# Side chains at the interface: a minibinder for a DUF1579 protein

The starting design was a helical minibinder of 67 residues, modelled against a DUF1579 domain-containing protein from Bacteroidota. All structures and binding effects described here were computed, and none was measured.

Target sequence: MKKITIIVCLLFNGLGANAQEEYYNANIKTQLKDLHVMVGSWEGTGWASNPKTREKMDFTQHEDISYALDSTIIIVKGKGTSNEKIIHDAFAVISNNPNGGYFMTSFLGDGKEGKYELVGSKGNYVWKIPTPQGQVIYTMQITEETWKEVGEFEMEGKRYPFFEMNLKKINN

Starting binder: DDEDIVDELIQLLIDAVVNPFGHRFSYDIDDLVEAFEEIVDEVGDDFSEEVKKLVQIIAEILRGERE

This is the structural model for those sequences.
């Protein structure tokens, strides 16, 4: 009787007291904490190239970024408008990359999707998309109050900016 | 004028390259094709090798995206 009671108590204490913390991967939670600076709601403006006019298109952007699955992933919802028309609507998940950095898995309202590598720390992040002609590079500089992001195409050692946004964190 | 056309083709190449991935923005493929056709019409028959290369690359990208 004493041995059975002791075994049952240890099993229940282990499962009951620590089950939620042991269920969610602690190393993944720690890795995701480095992205805490981006969590919150953001709004601001930017520009992108416009092939129809061959000029810059100004836009407004709203980003809602939150933890999910007990801080083991981050959900990103972004919406951009120009002249009161939706030009961008996206849902993305940022997850741990076991080889270092993060993955960003993105779905757009126009049906496009992709999975990309995100690297960096301390508010300075980069995500890259290789192409046959070179690569697309997005560079992020994020503080507790500001988010600047620049999109560039790199080809043959030259960089061509095609996108920029400057967001501010919405209080509350 | 040749520098202006090259710059316009490079910008269109950028737009065409980023469009399939579309993570911040994507474009209507018909708008990209229309812009490409307008630039080609502006170039006319006077193709430098640099312009010819850019036109060929952009045409291949846009063909792939339409399919």
């Amino acid at each position: 009787m004493k041995k059975i009671t002791i075994i049952v108590c240890l099993l229940f204490n282990g499962l009951g007291a620590n089950a939620q913390e042991e269920y969610y991967n602690a190393n993944i939670k720690t890795q995701l904490k480095d992205l805490h600076v981006m969590v919150g709601s953001w709004e601001g403006t930017g520009w992108a190239s416009n092939p129809k006019t061959r000029e810059k298109m100004d836009f407004t952007q709203h980003e809602d970024i939150s933890y999910a699955l007990d801080s083991t992933i981050i959900i990103v919802k972004g919406k951009g408008t120009s002249n009161e028309k939706i030009i961008h609507d996206a849902f993305a998940v940022i997850s741990n990359n076991p080889n270092g950095g993060y993955f960003m898995t993105s779905f757009l309202g126009d049906g496009k999707e992709g999975k990309y590598e995100l690297v960096g720390s301390k508010g300075n992040y980069v995500w890259k998309i290789p192409t046959p002609q070179g690569q697309v590079i997005y560079t992020m500089q994020i503080t507790e109050e500001t988010w600047k992001e620049v999109g560039e195409f790199e080809m043959e050692g030259k960089r061509y900016p095609f996108f920029e946004m400057n967001l501010k964190k919405i209080n509350n | 004028d040749d520098e202006d056309i090259v710059d316009e083709l490079i910008q269109l190449l950028i737009d065409a390259v980023v469009n399939p991935f579309g993570h911040r923005f994507s474009y209507d493929i018909d708008d990209l094709v229309e812009a490409f056709e307008e630039i080609v019409d502006e170039v006319g028959d006077d193709f430098s090798e640099e312009v010819k290369k850019l036109v060929q690359i952009i045409a291949e990208i846009l063909r792939g995206e339409r399919e």

The binder's helix 1 lay against the target's strands, with Ile14, Val17 and Val18 on a hydrophobic patch around target Phe153 and Phe162. In the following loop, Arg24 formed salt bridges with target Glu63 and Glu149. Helix 2 met the target loop carrying Pro51 and Arg54. Each round altered the reference, the best binder up to that point.

## Round 1: V18A

Set against the reference, the V18A variant was predicted to bind less well. Val18, in helix 1, had packed against target Val136 and Phe162, whereas alanine reached only Phe162. Removing two methyl groups probably left this hydrophobic site underfilled.

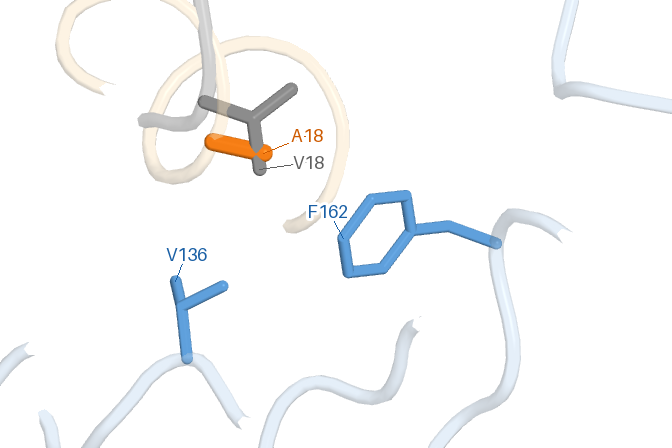
V18A beside target Val136 and Phe162, with the old side chain gray, the new one orange and target residues blue. Each close-up shows one of several predicted models, with close polar atoms joined by dashes; the text counts only contacts that most of the models share.

## Round 2: E8D, Q11N, V17M

The model indicated that E8D, Q11N and V17M together weakened the interface. Within helix 1, Asp8 kept the salt bridge to target Arg54, and Met17 still met target Thr131 and Phe153. However, the shorter Asn11 lost its hydrogen bond to target Ser49, as did the side chain of binder Tyr27, which may explain the decline.

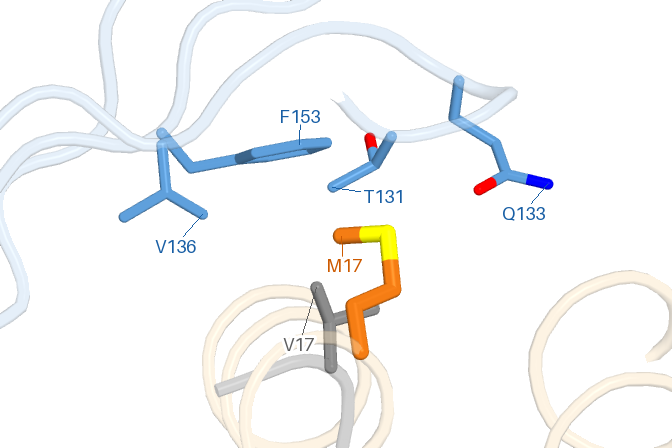
V17M with target Thr131, Gln133, Val136 and Phe153.

## Round 3: V18P, F21L, Y27H

The V18P, F21L, Y27H variant was expected to bind far worse, and no reliable pose emerged. Binder Phe21 had rested on target Ile129, and Tyr27 had hydrogen-bonded to target Ser49. Proline lacks a backbone NH and could have disrupted helix 1, but the three effects could not be separated.

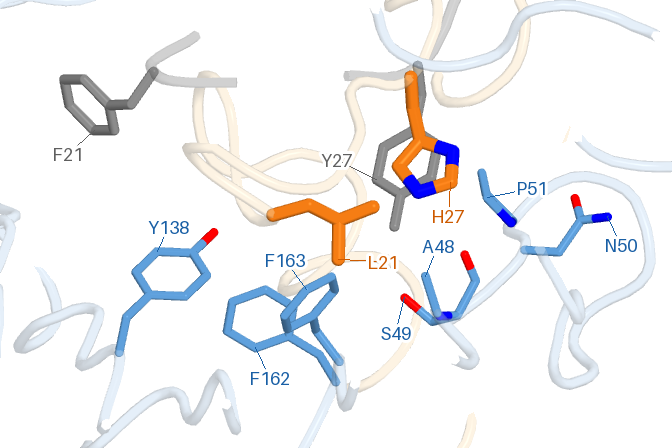
F21L and Y27H, laid onto the earlier pose, near target Ser49, Pro51 and Tyr138.

## Round 4: I39E, I57V

Compared with the reference, I39E with I57V gave far inferior predicted binding and an uncertain placement. Ile39 in helix 2 had packed against target Arg54, and Ile57 in helix 3 against target Gln133. Glutamate might seem a natural partner for arginine, but both substitutions removed hydrophobic bulk that may also have supported the binder's fold.

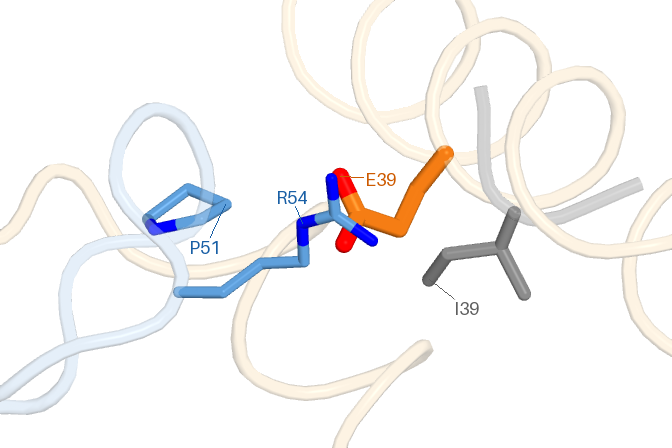
I39E, laid onto the earlier pose, with target Pro51 and Arg54.

## Round 5: I14Y

According to the model, I14Y greatly weakened the interface, leaving no dependable pose. Ile14 had sat among target Phe153, Tyr160 and Phe162. Aromatic neighbours do not guarantee room for another ring, and tyrosine was probably too large.

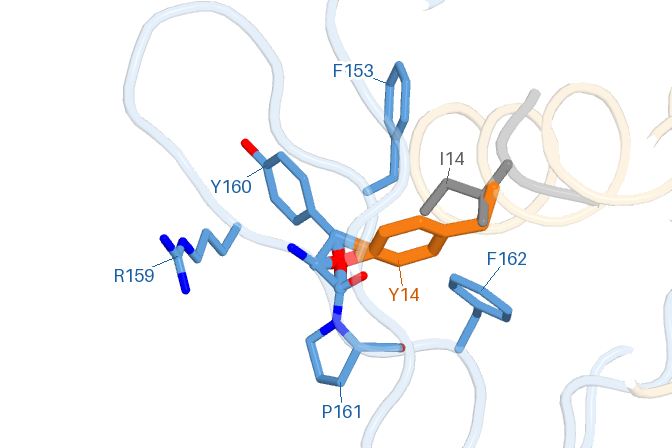
I14Y with target Phe153, Tyr160 and Phe162.

## Round 6: I14H

The I14H variant probably bound far worse, by the prediction, and could not be placed with confidence. Histidine is smaller than tyrosine, but its rigid, polar ring presumably also fitted poorly in the space isoleucine had occupied.

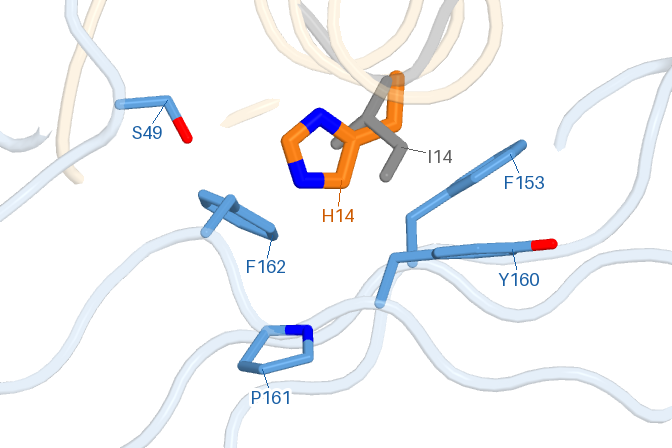
I14H with target Phe153, Tyr160 and Phe162.

## Round 7: L32F

Against the reference, L32F was computed to be the inferior binder, with no trustworthy pose. Leu32 in helix 2 had packed on target Pro51. Aromatic rings often stack well on proline, but this one may have crowded the target loop or the binder's own helices.

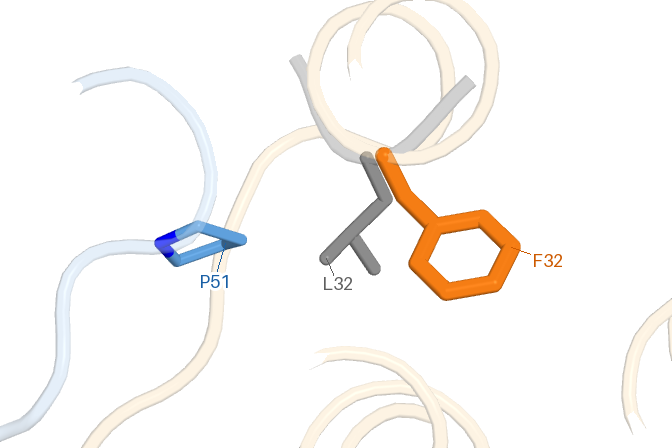
L32F beside target Pro51.

## Round 8: I14L, G22I

The model had I14L with G22I weakening the interface severely, and the pose was unresolved. Leucine kept the volume of Ile14 but moved its branch point. Gly22, in the binder's loop, had only grazed target Leu108 and Lys112, and isoleucine there added bulk and restricted the backbone. Either change could have been responsible.

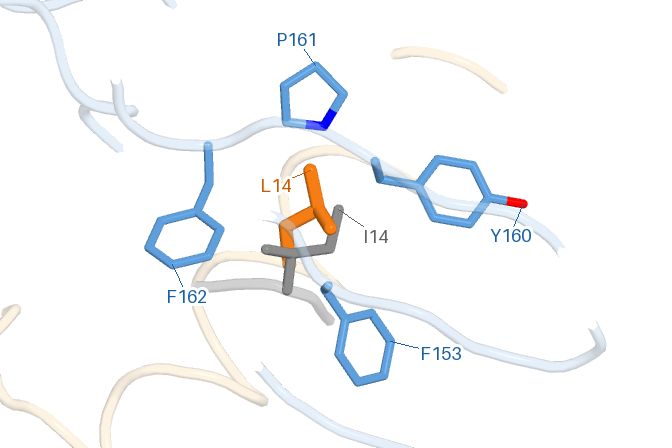
I14L with target Phe153, Tyr160 and Phe162.

## Round 9: F25M, E42H

The F25M, E42H variant was predicted to bind about equally well and was not kept. Phe25, in the binder's loop, had touched target Ala48, Met57, Phe59, Ile87, His88 and Phe163; methionine retained only Ala48 and Phe163. His42 gave up the salt bridge to target Arg54. Those contacts were perhaps dispensable, or offset by gains such as binder Phe21 reaching target Thr131.

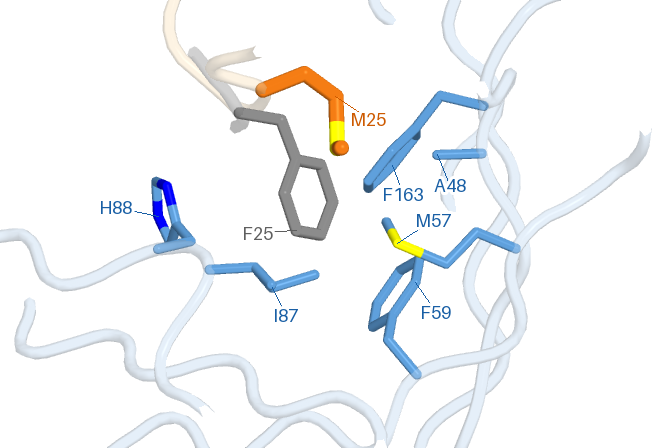
F25M with target Ala48, Met57, Phe59, Ile87, His88 and Phe163.

## Round 10: V18A, F21L, E42V

Set beside the reference, the V18A, F21L, E42V variant showed inferior modelled binding. Leu21 still packed on target Ile129, but Ala18 made no lasting contact and Val42 could not pair with target Arg54. The result agreed with round 1, although V18A was not isolated here.

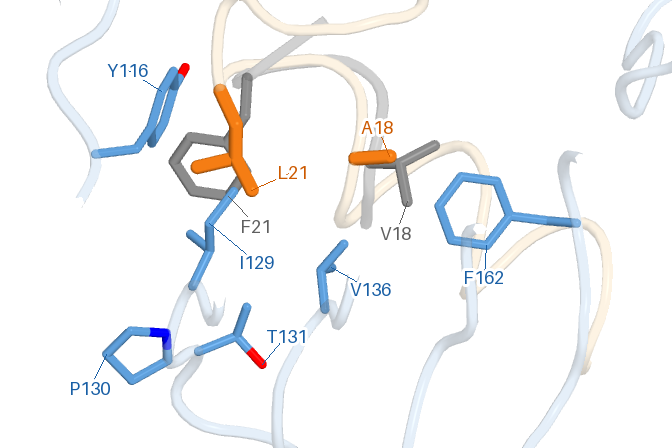
F21L and V18A with target Ile129, Val136 and Phe162.

## Round 11: N19D

The model suggested that N19D weakened the interface. Either residue at this helix 1 position only brushed target Lys112, so the added negative charge formed no salt bridge. Binder Tyr27 lost its side-chain hydrogen bond to target Ser49, but the local contacts did not explain the result.

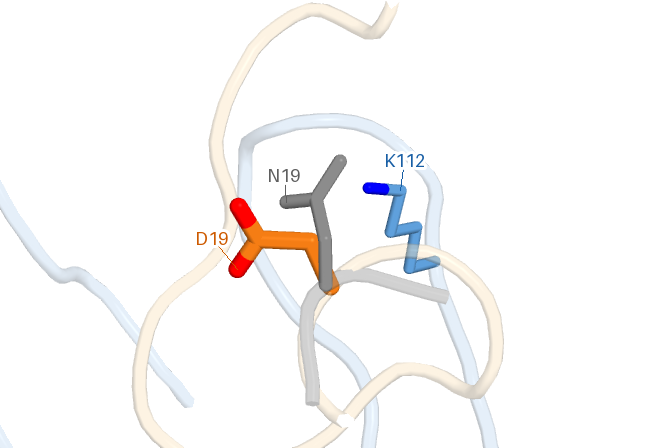
N19D beside target Lys112.

## Round 12: F25E

The F25E variant was expected to bind worse. Glu25 formed a salt bridge with target Lys85 and still touched Met57 and Ile87, but the pose shifted. Binder Phe21 left target Ile129 for Met104, Ser106 and Trp127, and binder Asp15 lost its bond to target Ser49. The new charge pair apparently did not compensate for the displaced nonpolar packing.

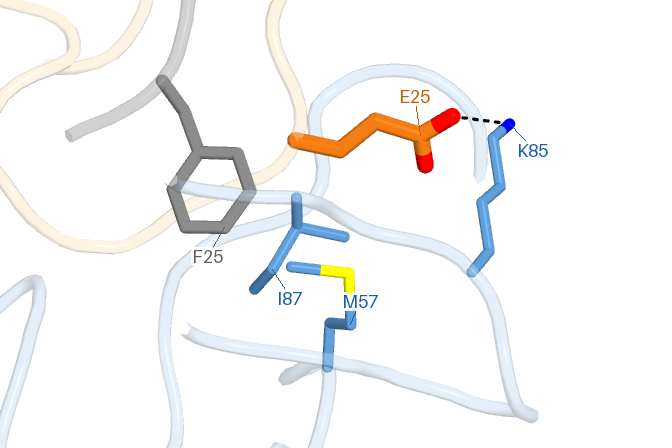
F25E with target Met57, Lys85 and Ile87, the old binder laid onto the new pose.

## Round 13: V17L, S26R, E38I

Relative to the reference, predicted binding with V17L, S26R and E38I was far inferior, and no convincing pose was found. Leucine enlarged the side chain facing target Thr131 and Phe153. Arginine replaced a small hydrogen-bonding partner of target Asp110, close to the positive Lys112, and Ile38 removed a salt bridge partner of target Arg54. Any of these could have contributed.

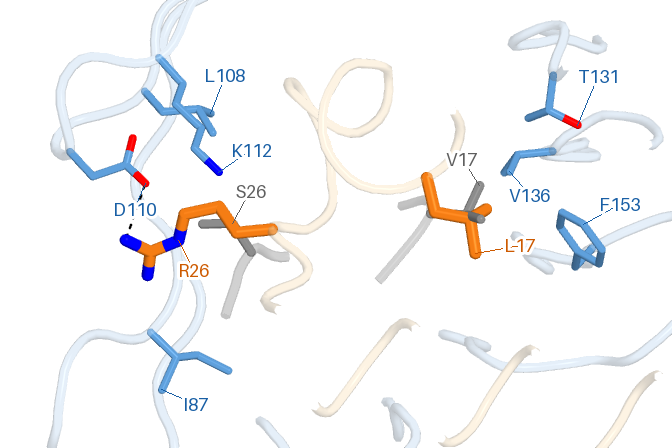
S26R and V17L with target Asp110, Lys112, Thr131 and Phe153.

## Round 14: I14T

The model indicated that I14T strengthened the interface, and this variant became the reference. Threonine kept the packing on target Phe153 and Phe162 while releasing Tyr160, and binder Phe21 gained contact with target Thr131. Threonine is β-branched like isoleucine but smaller, so it may have let helix 1 settle more comfortably. Limited space would also account for the tyrosine and histidine results.

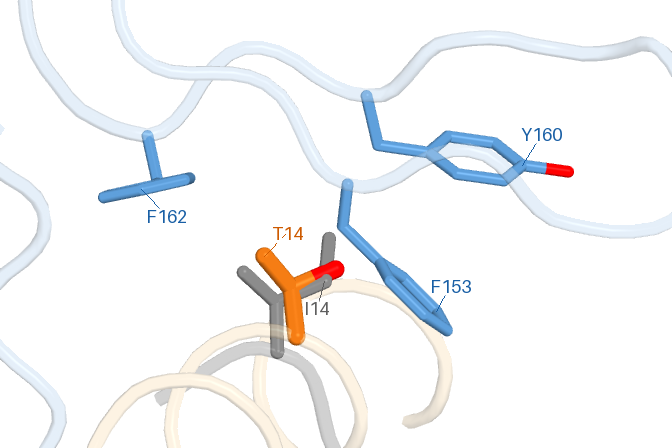
I14T with target Phe153, Tyr160 and Phe162.

## Round 15: I10Q, V18A

The I10Q, V18A variant was predicted to bind far worse than the new reference. Gln10, in helix 1, still packed on target Tyr160, but Ala18 again lost target Val136. Binder Phe21 lost Val136 too, and the Gly22 backbone lost hydrogen bonds to target Ser106 and Tyr116. Given round 1, V18A was the likelier cause.

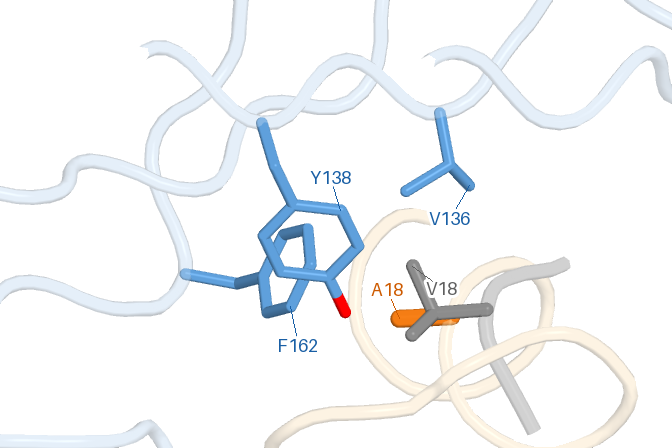
V18A with target Val136, Tyr138 and Phe162.

## Round 16: V18S, E38F, I39V

Set against the reference, V18S with E38F and I39V gave far inferior computed binding and no credible pose. Serine put a small polar group at the hydrophobic site formed by target Val136 and Phe162. The helix 2 substitutions removed a charge and trimmed the packing beside target Arg54, so their shares remained unclear.

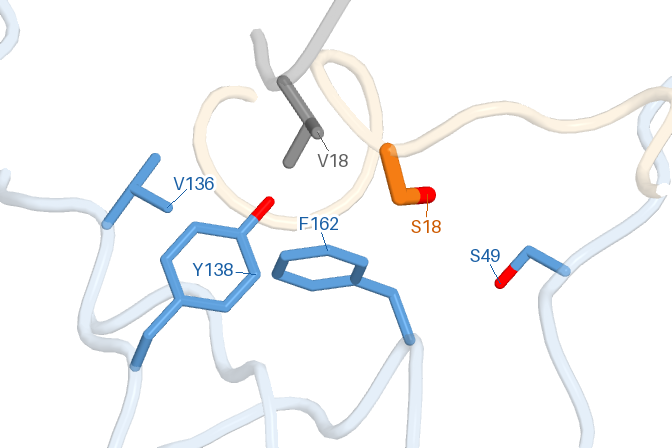
V18S, laid onto the earlier pose, with target Val136, Tyr138 and Phe162.

## Round 17: D15M, F25V, A35R

In the model, D15M, F25V and A35R strengthened the interface, and all three were carried forward. Met15 traded a hydrogen bond to target Ser49 for packing along Ser49, Asn50 and Pro51. Val25 kept target Ala48 and exchanged Ile87 for Phe162. Ala35 had scarcely reached the target, whereas Arg35 hydrogen-bonded to the backbone of Asn50, Pro51 and Thr53. Arginine suits exposed loop carbonyls, and a firmer hold on this loop plausibly helped, though no substitution was tested alone.

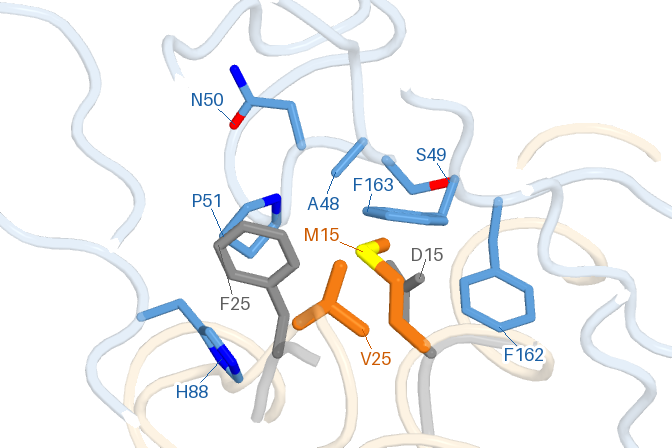
F25V and D15M with target Ala48, Ser49, Asn50, Pro51 and Phe162.

## Round 18: F21Y

The F21Y variant was expected to bind about equally, so phenylalanine stayed. Tyr21 preserved the backbone hydrogen bond to target Tyr116 and the packing on Tyr116 and Ile129, but lost Thr131 and Val136. The added hydroxyl seemed tolerated, yet found no partner on the target.

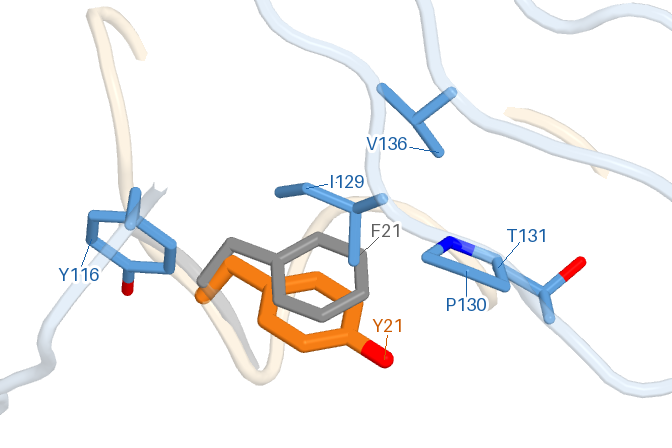
F21Y with target Tyr116, Ile129, Thr131 and Val136.

## Round 19: I10Q, I61V

Compared with the reference, I10Q with I61V showed superior predicted binding, and both were kept. Gln10 maintained the packing on target Tyr160, while Val61 in helix 3, like isoleucine, hardly met target Gln133. Binder Gly22 regained its backbone bond to target Ser106, and binder Ile57 left Gln133. These changes did not clearly explain the gain, but they supported the inference that V18A had driven the loss in round 15.

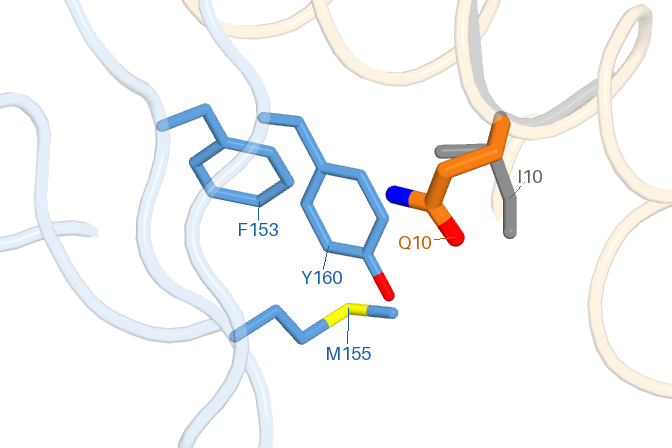
I10Q with target Phe153, Met155 and Tyr160.

## The final design

The best design carried I10Q, I14T, D15M, F25V, A35R and I61V. Its predicted binding was far better than that of the start, and its interface was modelled with confidence.

Final binder: DDEDIVDELQQLLTMAVVNPFGHRVSYDIDDLVERFEEIVDEVGDDFSEEVKKLVQIIAEVLRGERE

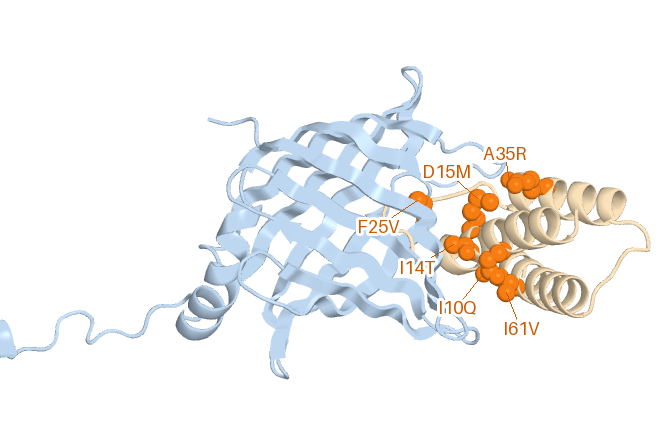
The final complex, with the target pale blue, the binder pale orange and side chains that differ from the start as orange spheres.

## What this target wants from a binder

The predictions favored compact, β-branched side chains on helix 1: Thr14 against target Phe153 and Phe162, and Val18 against target Val136 and Phe162. Binder Val17 and an aromatic residue at 21 extended this packing toward target Thr131 and Ile129.

In the binder's loop, the favored design kept Gly22, Arg24 for target Glu63 and Glu149, and Ser26 for target Asp110, although none was varied alone. Position 25 accepted smaller nonpolar residues in combination with other changes. Around target Pro51, the predictions favored packing from binder Met15, Tyr27 and Leu32, together with Arg35 bonding to the target backbone.

The changes to avoid, by these predictions, were rings at binder positions 14 and 32, shrinking Val18, and acidic residues at 19 or 25, even with a target lysine nearby.